# Fitting an antibody to a DUF7660 protein

The starting design is an antibody Fv that sits across a largely helical surface of a DUF7660 domain-containing protein from Bacteroidota. All three VH loops touch the target, with VL alongside. Structures and binding effects alike are computed rather than measured, so they may be mistaken.

Target: MTRKEFIEFIKEFRNDLENNKSEWENQTLENFLEAMERYTEDIQGYYDNFDFKMNADEPSWENFMNILIGSSIYE

Starting design: VH: QVQLVQSGAEVKKPGASVKVSCKASGYTFTLHNTNWVRQAPGQGLEWMGEIYNYFGDTYYDEKFQGRVTMTRDTSISTAYMELSRLRSDDTAVYYCARDGGGYGSNFAYWGQGTTVTVSS VL: DIQMTQSPSFLSASVGDRVTITCRASQSIYKFLAWYQQKPEKAPKRLIYKASKLASGVPSRFSGSGSGTEFTLTISSLQPEDFATYYCQQYYKYPLTFGQGTKLEIK

In silico complex, binder last:
């Protein structure tokens, strides 16, 4: 995943928040950042359990995208 | 309003293939995933696999590995499931369902189902 | 694979009764469990997710509890429209798996 592709993802993600806000568990900045902290802690377990060949300790645009998506729904 | 609209019923002979479509509306298709779940007559729900709509990565239950292919076309917000080398015990209703992936892999929205009948 | 076992497989009860359906996982799934209701010839409808969170639009007579390996779905006062088959589903790890179902018949 490239930086340019990540920018395109962010555009879609912003549009989703604007148009589908009720689908998000974490709708405020405070709740989103709190969820992001917890989800980032847990994301290696997600990768392992769902057969992703990814390492959460290696920074990448795809890791950042997965963290952002999970933060919108993680309780 | 979230909707998943599936293609119509199919009647197939053993050895054929079937391709079921699932057109999504009312949500950002690429930010959610599409699952396929089937139900044989009088039986329970059986998960077949999932496609990650963003990049098209697929994960299949081992039972269907080698016979199932899941794809999507992001330009028309449509997911597809193709099952090959059909046999009579593949007779079922096939559902598409939307989830958030990972620890959000529960199904808030389902298609109406597509009946596939496999008979000689 | 994580096996999900429901009990009972079949349940008959009267309108107004309190009904409890149980779901057991073959290993810990923490709270990553959902409950679905399915009426004949209809797609399943999500009732509960994250073991105990009520889905939008679902009547408050439905509730879920449990964690780890043991989970329950409770209907506090059974209504005629609750005639259906109920499924649990784990989403802790692949493959995603459903319980075998509990058919609820109303007398």
């Amino acid at each position: 995943m490239t930086r340019k592709e990540f920018i395109e993802f962010i555009k879609e993600f912003r549009n989703d928040l604007e148009n589908n806000k009720s689908e998000w568990e974490n709708q405020t900045l405070e709740n989103f950042l709190e969820a992001m902290e917890r989800y980032t802690e847990d994301i290696q377990g997600y990768y392992d359990n769902f057969d992703f060949k990814m390492n959460a300790d290696e920074p990448s645009w795809e890791n950042f995208m997965n963290i952002l998506i999970g933060s919108s729904i993680y309780e | 309003q979230v909707q998943l609209v599936q293609s119509g019923a199919e009647v197939k002979k053993p050895g054929a293939s079937v391709k079921v479509s699932c057109k999504a509306s009312g949500y950002t298709f690429t930010l959610h995933n599409t699952n396929w779940v089937r139900q044989a007559p009088g039986q329970g729900l059986e998960w077949m696999g999932e496609i990650y709509n963003y990049f098209g990565d697929t994960y299949y239950d081992e039972k269907f590995q080698g016979r199932v292919t899941m794809t999507r076309d992001t330009s028309i917000s449509t997911a597809y499931m193709e099952l090959s080398r059909l046999r009579s015990d593949d007779t079922a209703v096939y559902y598409c369902a939307r989830d958030g992936g990972g620890y959000g892999s529960n199904f808030a929205y389902w298609g109406q189902g597509t009946t596939v009948t496999v008979s000689s | 694979d994580i096996q999900m076992t429901q009990s009972p497989s079949f349940l008959s009860a009267s309108v107004g009764d309190r009904v409890t359906i149980t779901c057991r996982a073959s290993q810990s799934i923490y709270k990553f469990l959902a409950w679905y209701q399915q009426k004949p010839e209809k797609a399943p409808k999500r009732l509960i997710y994250k073991a105990s969170k009520l889905a939008s639009g679902v009547p408050s007579r439905f509730s879920g509890s449990g964690s780890g390996t043991e989970f329950t779905l409770t209907i506090s006062s059974l209504q005629p429209e609750d005639f259906a088959t109920y499924y649990c589903q784990q989403y802790y790890k692949y493959p995603l798996t459903f319980g075998q179902g509990t058919k609820l018949e109303i007398k």

Numbering is sequential along each chain. Binder residues carry VH or VL, and unlabelled residues are the target's. VH Leu31 rests against Phe9 and Phe13, while VH Tyr103 meets Tyr46 and Phe50. Each round alters the incumbent, the best design so far, and swaps carry forward only when they improve on it.

## The acidic patches and the aromatic cluster

VH Thr28 hydrogen-bonds to Asp16, and VH Arg98 forms a salt bridge with Glu23. What happens with VH Thr28→His and VH Arg98→Lys?

Result: The pair is predicted to weaken binding greatly. No reliable pose emerges, so contacts cannot explain the loss.

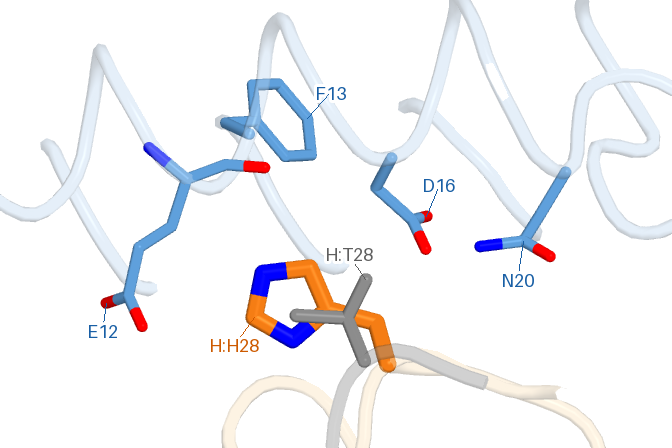
VH Thr28→His is overlaid on the earlier pose near Glu12, Phe13, Asp16 and Asn20, with the old side chain gray, the new orange and target residues blue. The close-ups each come from a single predicted structure, whose polar contacts are dashed; the discussion ignores those that don't recur across predictions.

VH Tyr103 touches Tyr46, Phe50 and Tyr74 and hydrogen-bonds to Asn49, while VL Lys53 pairs with Glu25 and Glu75. How do VH Tyr103→Lys and VL Lys53→Val fare?

Result: They are predicted to weaken binding. The new lysine pairs with Glu25, but the valine makes no lasting contact. One salt bridge probably cannot replace two plus aromatic packing.

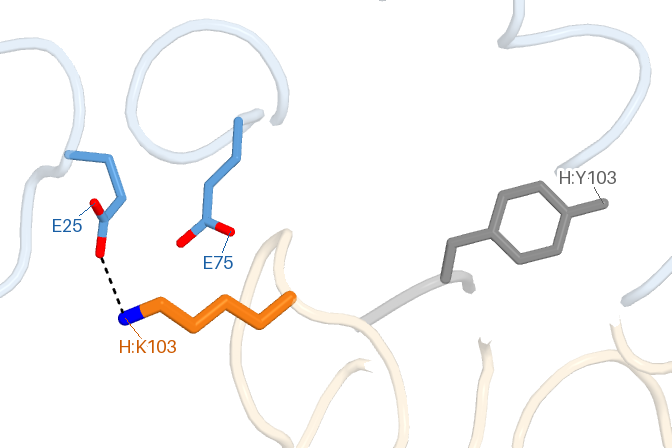
VH Tyr103→Lys appears with Glu25 and Glu75, the old binder overlaid on the new pose.

VH Ser105 only grazes Phe50. What does VH Ser105→Asn do?

Result: This swap is predicted to strengthen binding and joins the incumbent. The longer side chain rests on Phe50, while VH Gly102 and VH Tyr103 gain hydrogen bonds around Tyr46, suggesting a better-seated loop.

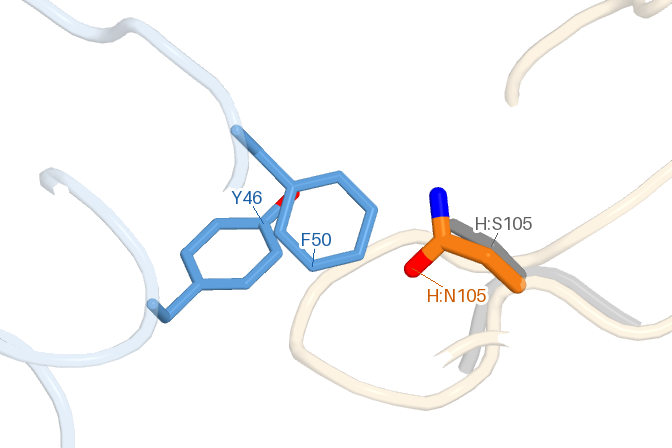
VH Ser105→Asn is shown beside Tyr46 and Phe50.

VH Tyr52 hydrogen-bonds to Tyr46, and VH Tyr103 to Asn49 and the backbone of Gly45 and Tyr46. What if VH Tyr52→Phe and VH Tyr103→Phe remove both hydroxyls?

Result: Removing them is predicted to strengthen binding, and both swaps stay. VH Phe52 still touches the target's Phe52, while VH Phe103 settles among Ile43, Tyr46, Tyr47, Phe50, Phe52 and Asn66. A ring with no hydroxyl to satisfy may bury more easily, though the swaps' shares are unresolved.

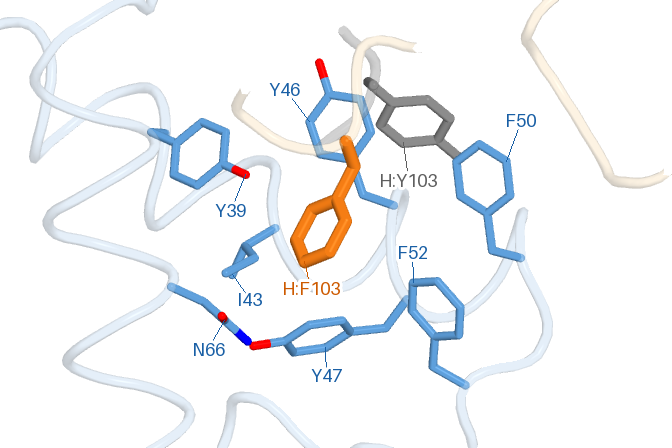
VH Tyr103→Phe is shown in the new pose with Ile43, Tyr46, Tyr47, Phe50 and Phe52.

## The first and third VH loops

VH Gly102 hydrogen-bonds through its backbone to Tyr39, and VH Asn105 now only brushes Phe50. What follows from VH Gly102→Tyr and VH Asn105→Asp?

Result: Binding is predicted to weaken sharply. The tyrosine reaches Tyr46, Asn49 and Phe50, but VH Phe103 loses Ile43, Tyr47 and Phe50, and the aspartate lies near Glu23. Competing rings and charge repulsion may both contribute.

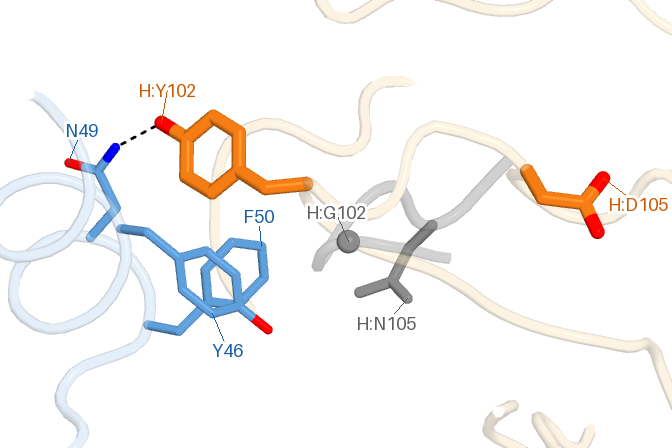
VH Gly102→Tyr and VH Asn105→Asp appear in the new pose with Tyr46, Asn49 and Phe50.

VH Thr30 hydrogen-bonds to Glu12, and VL Phe32 leans on Tyr46. Where do VH Thr30→Val and VL Phe32→Leu lead?

Result: Predicted binding hardly moves, and the incumbent stands. Valine touches Glu12 while leucine loses Tyr46, suggesting that neither original interaction is essential.

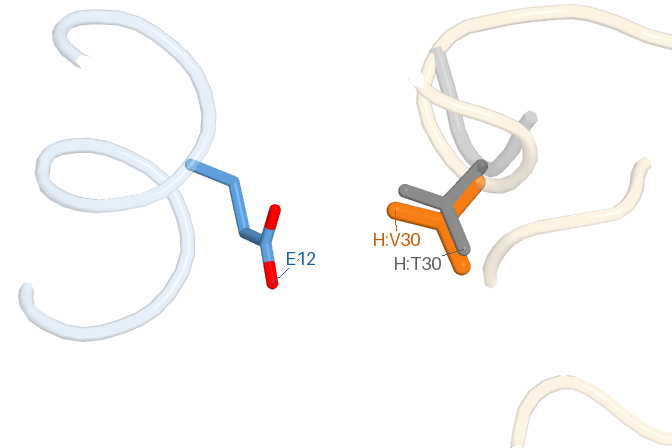
VH Thr30→Val is shown beside Glu12.

VH Gly101 scarcely reaches Ile73. What about VH Gly101→Ser?

Result: This small addition is predicted to weaken binding greatly. Serine contacts Ile73, but VH Gly102 loses its Tyr39 bond and VH Phe103 leaves Tyr47 and Phe50. The loop's fit may depend on glycine's backbone freedom.

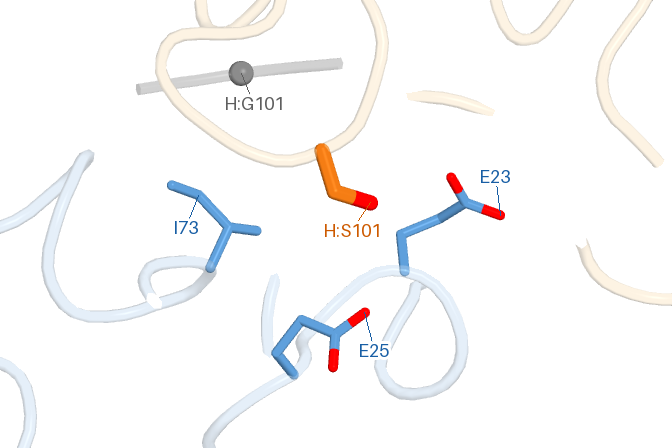
VH Gly101→Ser appears in the new pose with Glu23, Glu25 and Ile73.

VH Leu31 touches Phe9, Phe13, Asp16 and Ile69. How does VH Leu31→Phe fare together with VH Gly101→Tyr, at the glycine near Ile73?

Result: The combination is predicted to weaken binding. Phenylalanine adds Glu12, and tyrosine reaches Asn66 and Ile69. Yet the backbone bond to Tyr39 disappears again, which points to a disturbed loop.

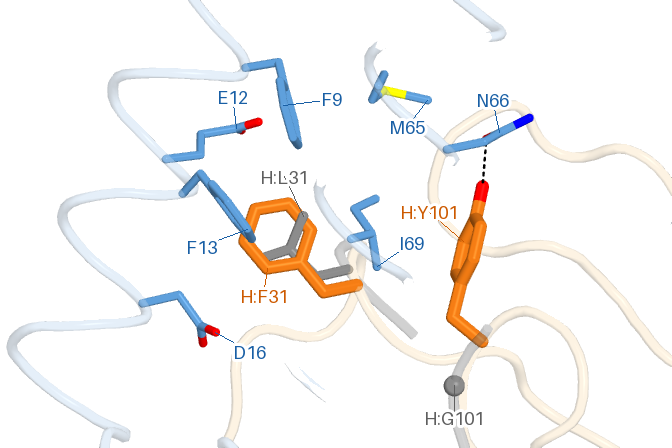
VH Leu31→Phe and VH Gly101→Tyr are shown with Phe9, Phe13, Asn66 and Ile69.

## The third VL loop and the VH loops

VL Tyr92 hydrogen-bonds to Asn49, and VL Tyr94 lies against Phe50 and Phe52. What comes of VL Tyr92→Thr and VL Tyr94→Trp?

Result: Together they are predicted to weaken binding severely. Tryptophan keeps the same partners, but threonine hardly reaches the target and VH Phe103 loses Ile43 and Asn66. The lost hold on Asn49 may matter.

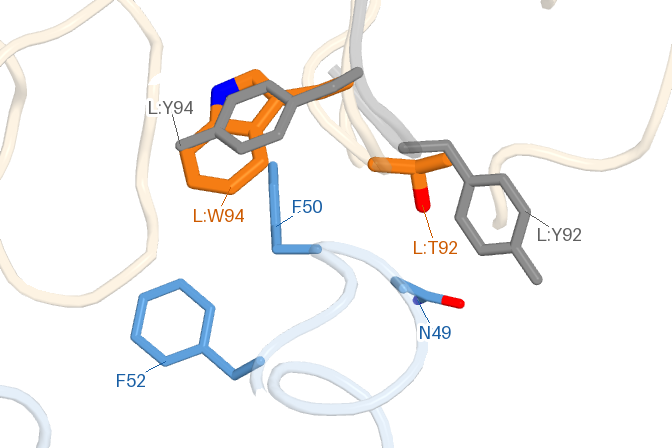
VL Tyr92→Thr and VL Tyr94→Trp appear with Asn49, Phe50 and Phe52.

And if that ring beside Phe50 and Phe52 changes alone, through VL Tyr94→Phe?

Result: Binding is predicted to stay about level, so the swap is set aside. The residue keeps Phe50, loses Phe52 and gains a backbone hydrogen bond with Asn49, apparently an even trade.

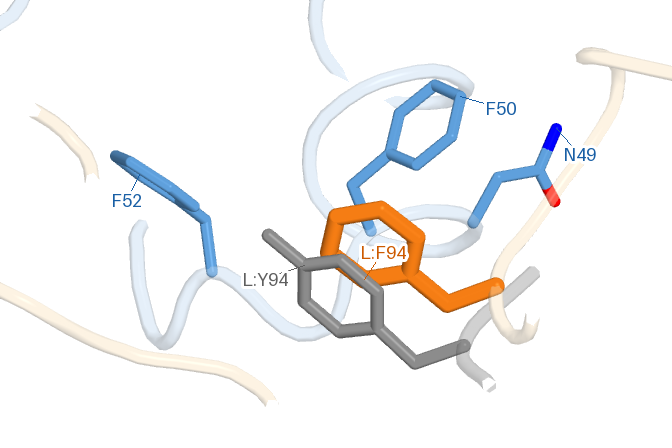
VL Tyr94→Phe is shown with Asn49, Phe50 and Phe52.

VH Thr28 now hydrogen-bonds to both Asp16 and Asn20. What does VH Thr28→Tyr bring?

Result: It is predicted to weaken binding greatly. The ring lies along Glu12, Asn15 and Asp16 and bonds to Asn19, but both original bonds vanish. Threonine's short reach probably places its hydroxyl better.

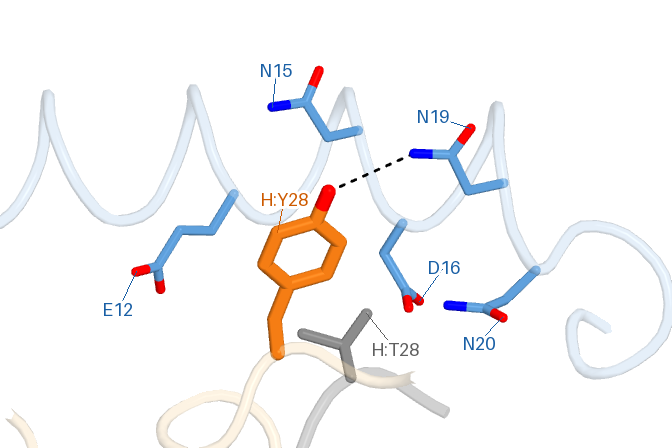
VH Thr28→Tyr appears with Glu12, Asn15, Asp16, Asn19 and Asn20.

VH Gly101 skims Ile73, and VH Phe103 sits in the aromatic cluster. How do VH Gly101→Ser and VH Phe103→Tyr behave together?

Result: Binding is predicted to weaken steeply. Serine meets Ile73, the Tyr39 bond goes, and tyrosine retains only Tyr46. Serine alone does similar predicted harm, so tyrosine's share is unclear.

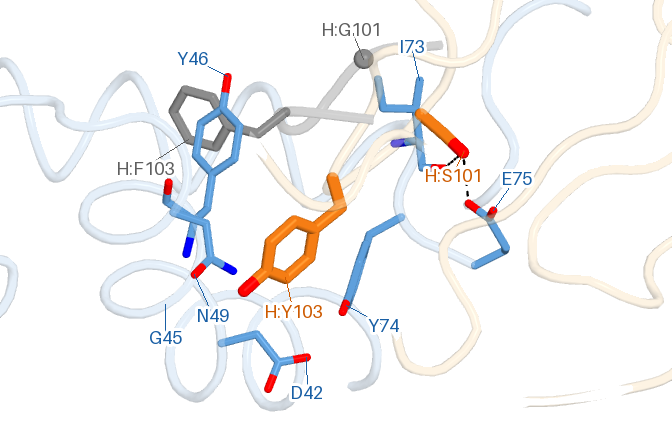
VH Gly101→Ser and VH Phe103→Tyr appear in the new pose with Gly45, Tyr46, Asn49 and Ile73.

VH Tyr59 touches Phe52, and VL Lys93 touches Asn49. What changes with VH Tyr59→Met and VL Lys93→Thr?

Result: The incumbent remains, with predicted binding essentially unchanged. Methionine finds no steady partner, while threonine hydrogen-bonds to Asn49's backbone, perhaps compensating.

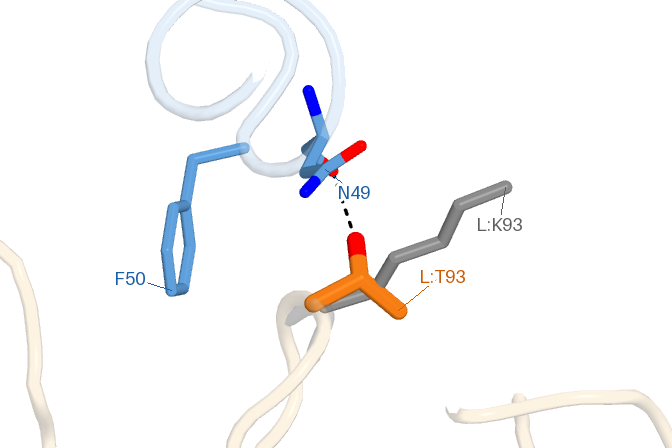
VL Lys93→Thr is shown beside Asn49 and Phe50.

VH Leu31 still faces Phe9 and Phe13, and VL Tyr94 faces Phe50 and Phe52. What if VH Leu31→Phe accompanies VL Tyr94→Phe?

Result: This pairing is predicted to strengthen binding and becomes the incumbent. VH Phe31 spans Phe9, Glu12, Phe13, Asp16 and Ile69, and VL Phe94 makes its backbone bond with Asn49. Since the VL swap alone is neutral, the larger VH side chain probably supplies the gain, possibly with its partner's help.

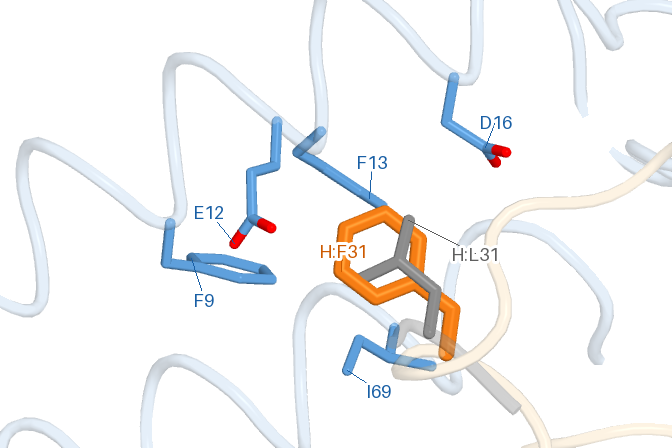
VH Leu31→Phe appears with Phe9, Glu12, Phe13, Asp16 and Ile69.

## VH against the helices

VH Thr28 holds Asp16 and Asn20, while VH Tyr54 touches Phe9 and Met65 and hydrogen-bonds to Glu12. How about VH Thr28→Tyr with VH Tyr54→Phe?

Result: These swaps are predicted to weaken binding greatly. Tyrosine lies along Glu12, Asn15 and Asp16, and phenylalanine meets Met1 and Met65. Both positions lose their hydrogen bonds, a likely cause.

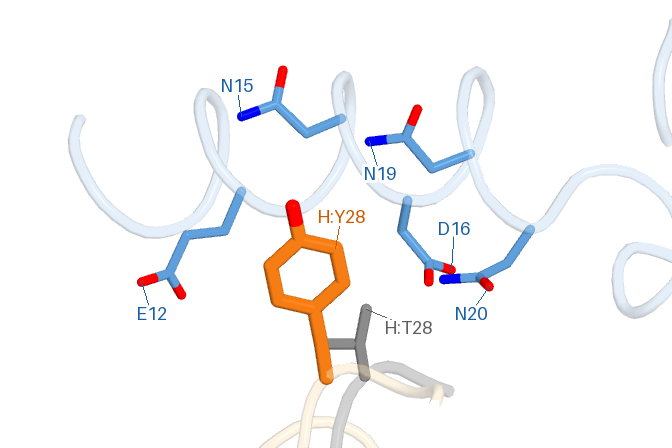
VH Thr28→Tyr is shown with Glu12, Asn15, Asp16, Asn19 and Asn20.

VH Gly102 offers its backbone to Tyr39. What is the effect of VH Gly102→His?

Result: Histidine is predicted to weaken binding, despite hydrogen-bonding to Tyr39 and Asn66 and touching Ile69. VH Tyr109 loses its Glu23 bond, so accommodating a side chain may cost contacts elsewhere.

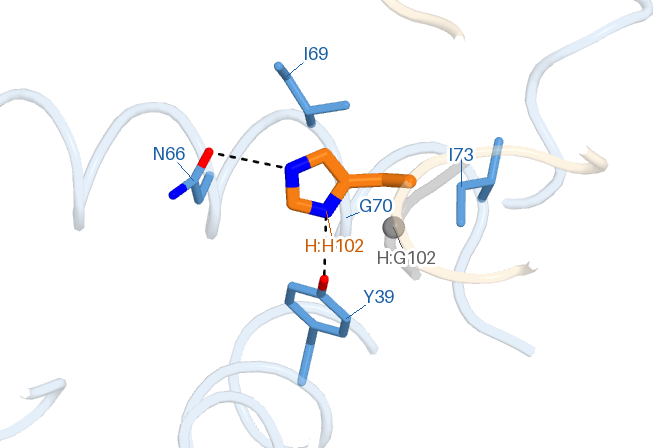
VH Gly102→His appears with Tyr39, Asn66 and Ile69.

VH Phe52 meets the target's Phe52, and VH Tyr54 meets Phe9, Glu12 and Met65. What do VH Phe52→Thr and VH Tyr54→Asn do?

Result: The smaller residues are predicted to weaken binding. They merely brush Phe52 and Met65 respectively, probably leaving hydrophobic surface poorly covered.

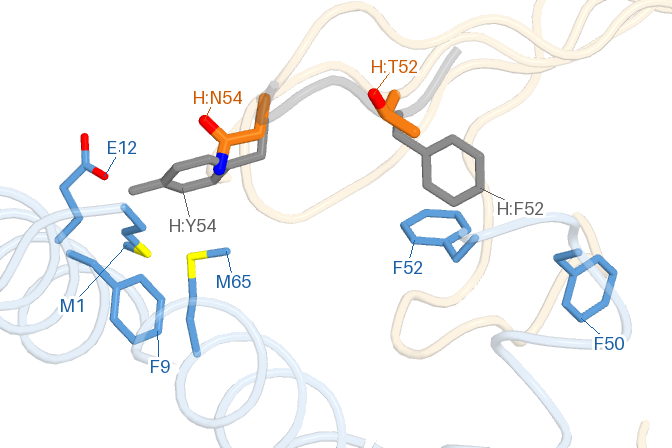
VH Phe52→Thr and VH Tyr54→Asn are shown with the target's Phe9, Glu12, Phe52 and Met65.

VH Arg98 still pairs with Glu23. What follows VH Arg98→Gly?

Result: The swap is predicted to weaken binding drastically. Glycine makes no lasting contact, the pose shifts, and VH Thr28 loses Asp16 and Asn20. The arginine appears to help position the whole binder.

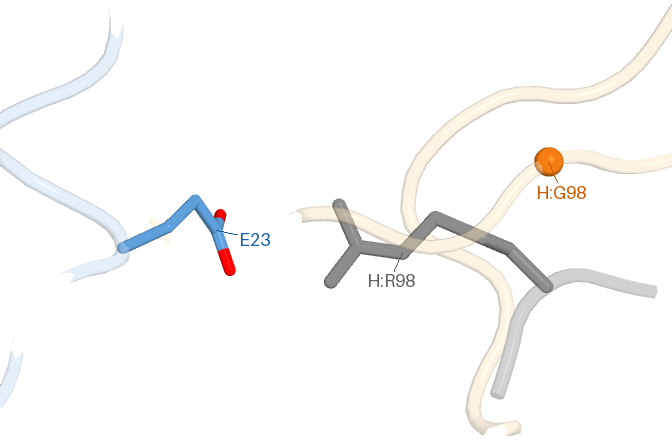
VH Arg98→Gly is shown with Glu23.

## What the target wants

The best design carries VH Leu31→Phe, VH Tyr52→Phe, VH Tyr103→Phe, VH Ser105→Asn and VL Tyr94→Phe. It is predicted to bind far more strongly than the start, with a confidently modelled interface.

Final design: VH: QVQLVQSGAEVKKPGASVKVSCKASGYTFTFHNTNWVRQAPGQGLEWMGEIFNYFGDTYYDEKFQGRVTMTRDTSISTAYMELSRLRSDDTAVYYCARDGGGFGNNFAYWGQGTTVTVSS VL: DIQMTQSPSFLSASVGDRVTITCRASQSIYKFLAWYQQKPEKAPKRLIYKASKLASGVPSRFSGSGSGTEFTLTISSLQPEDFATYYCQQYYKFPLTFGQGTKLEIK

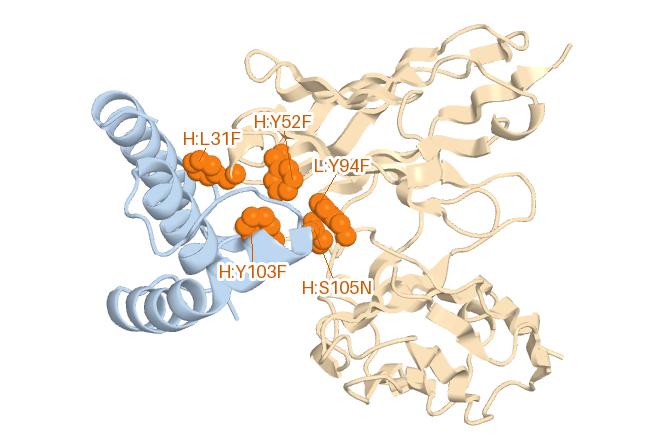
The final complex shows the target in pale blue, the binder in pale orange and the changed side chains as orange spheres.

The predictions favor rings against the hydrophobic patches: VH Phe103 among Tyr46, Tyr47, Phe50 and Phe52, VH Phe31 against Phe9 and Phe13, and aromatics at VH 52 and 54. Around them, they favor well-placed polar groups, with VH Thr28 at Asp16 and Asn20, VH Arg98 at Glu23, and asparagine at VH 105. VL Tyr92 and VL Lys53 also seem worth keeping, though each changes only in a paired swap. VL 94 accepts tyrosine or phenylalanine.

The predictions disfavor bulk at VH 28, any tested replacement of the glycines at VH 101 and 102, and possibly negative charge near Glu23. An added contact here tends not to pay when it disturbs those already in place.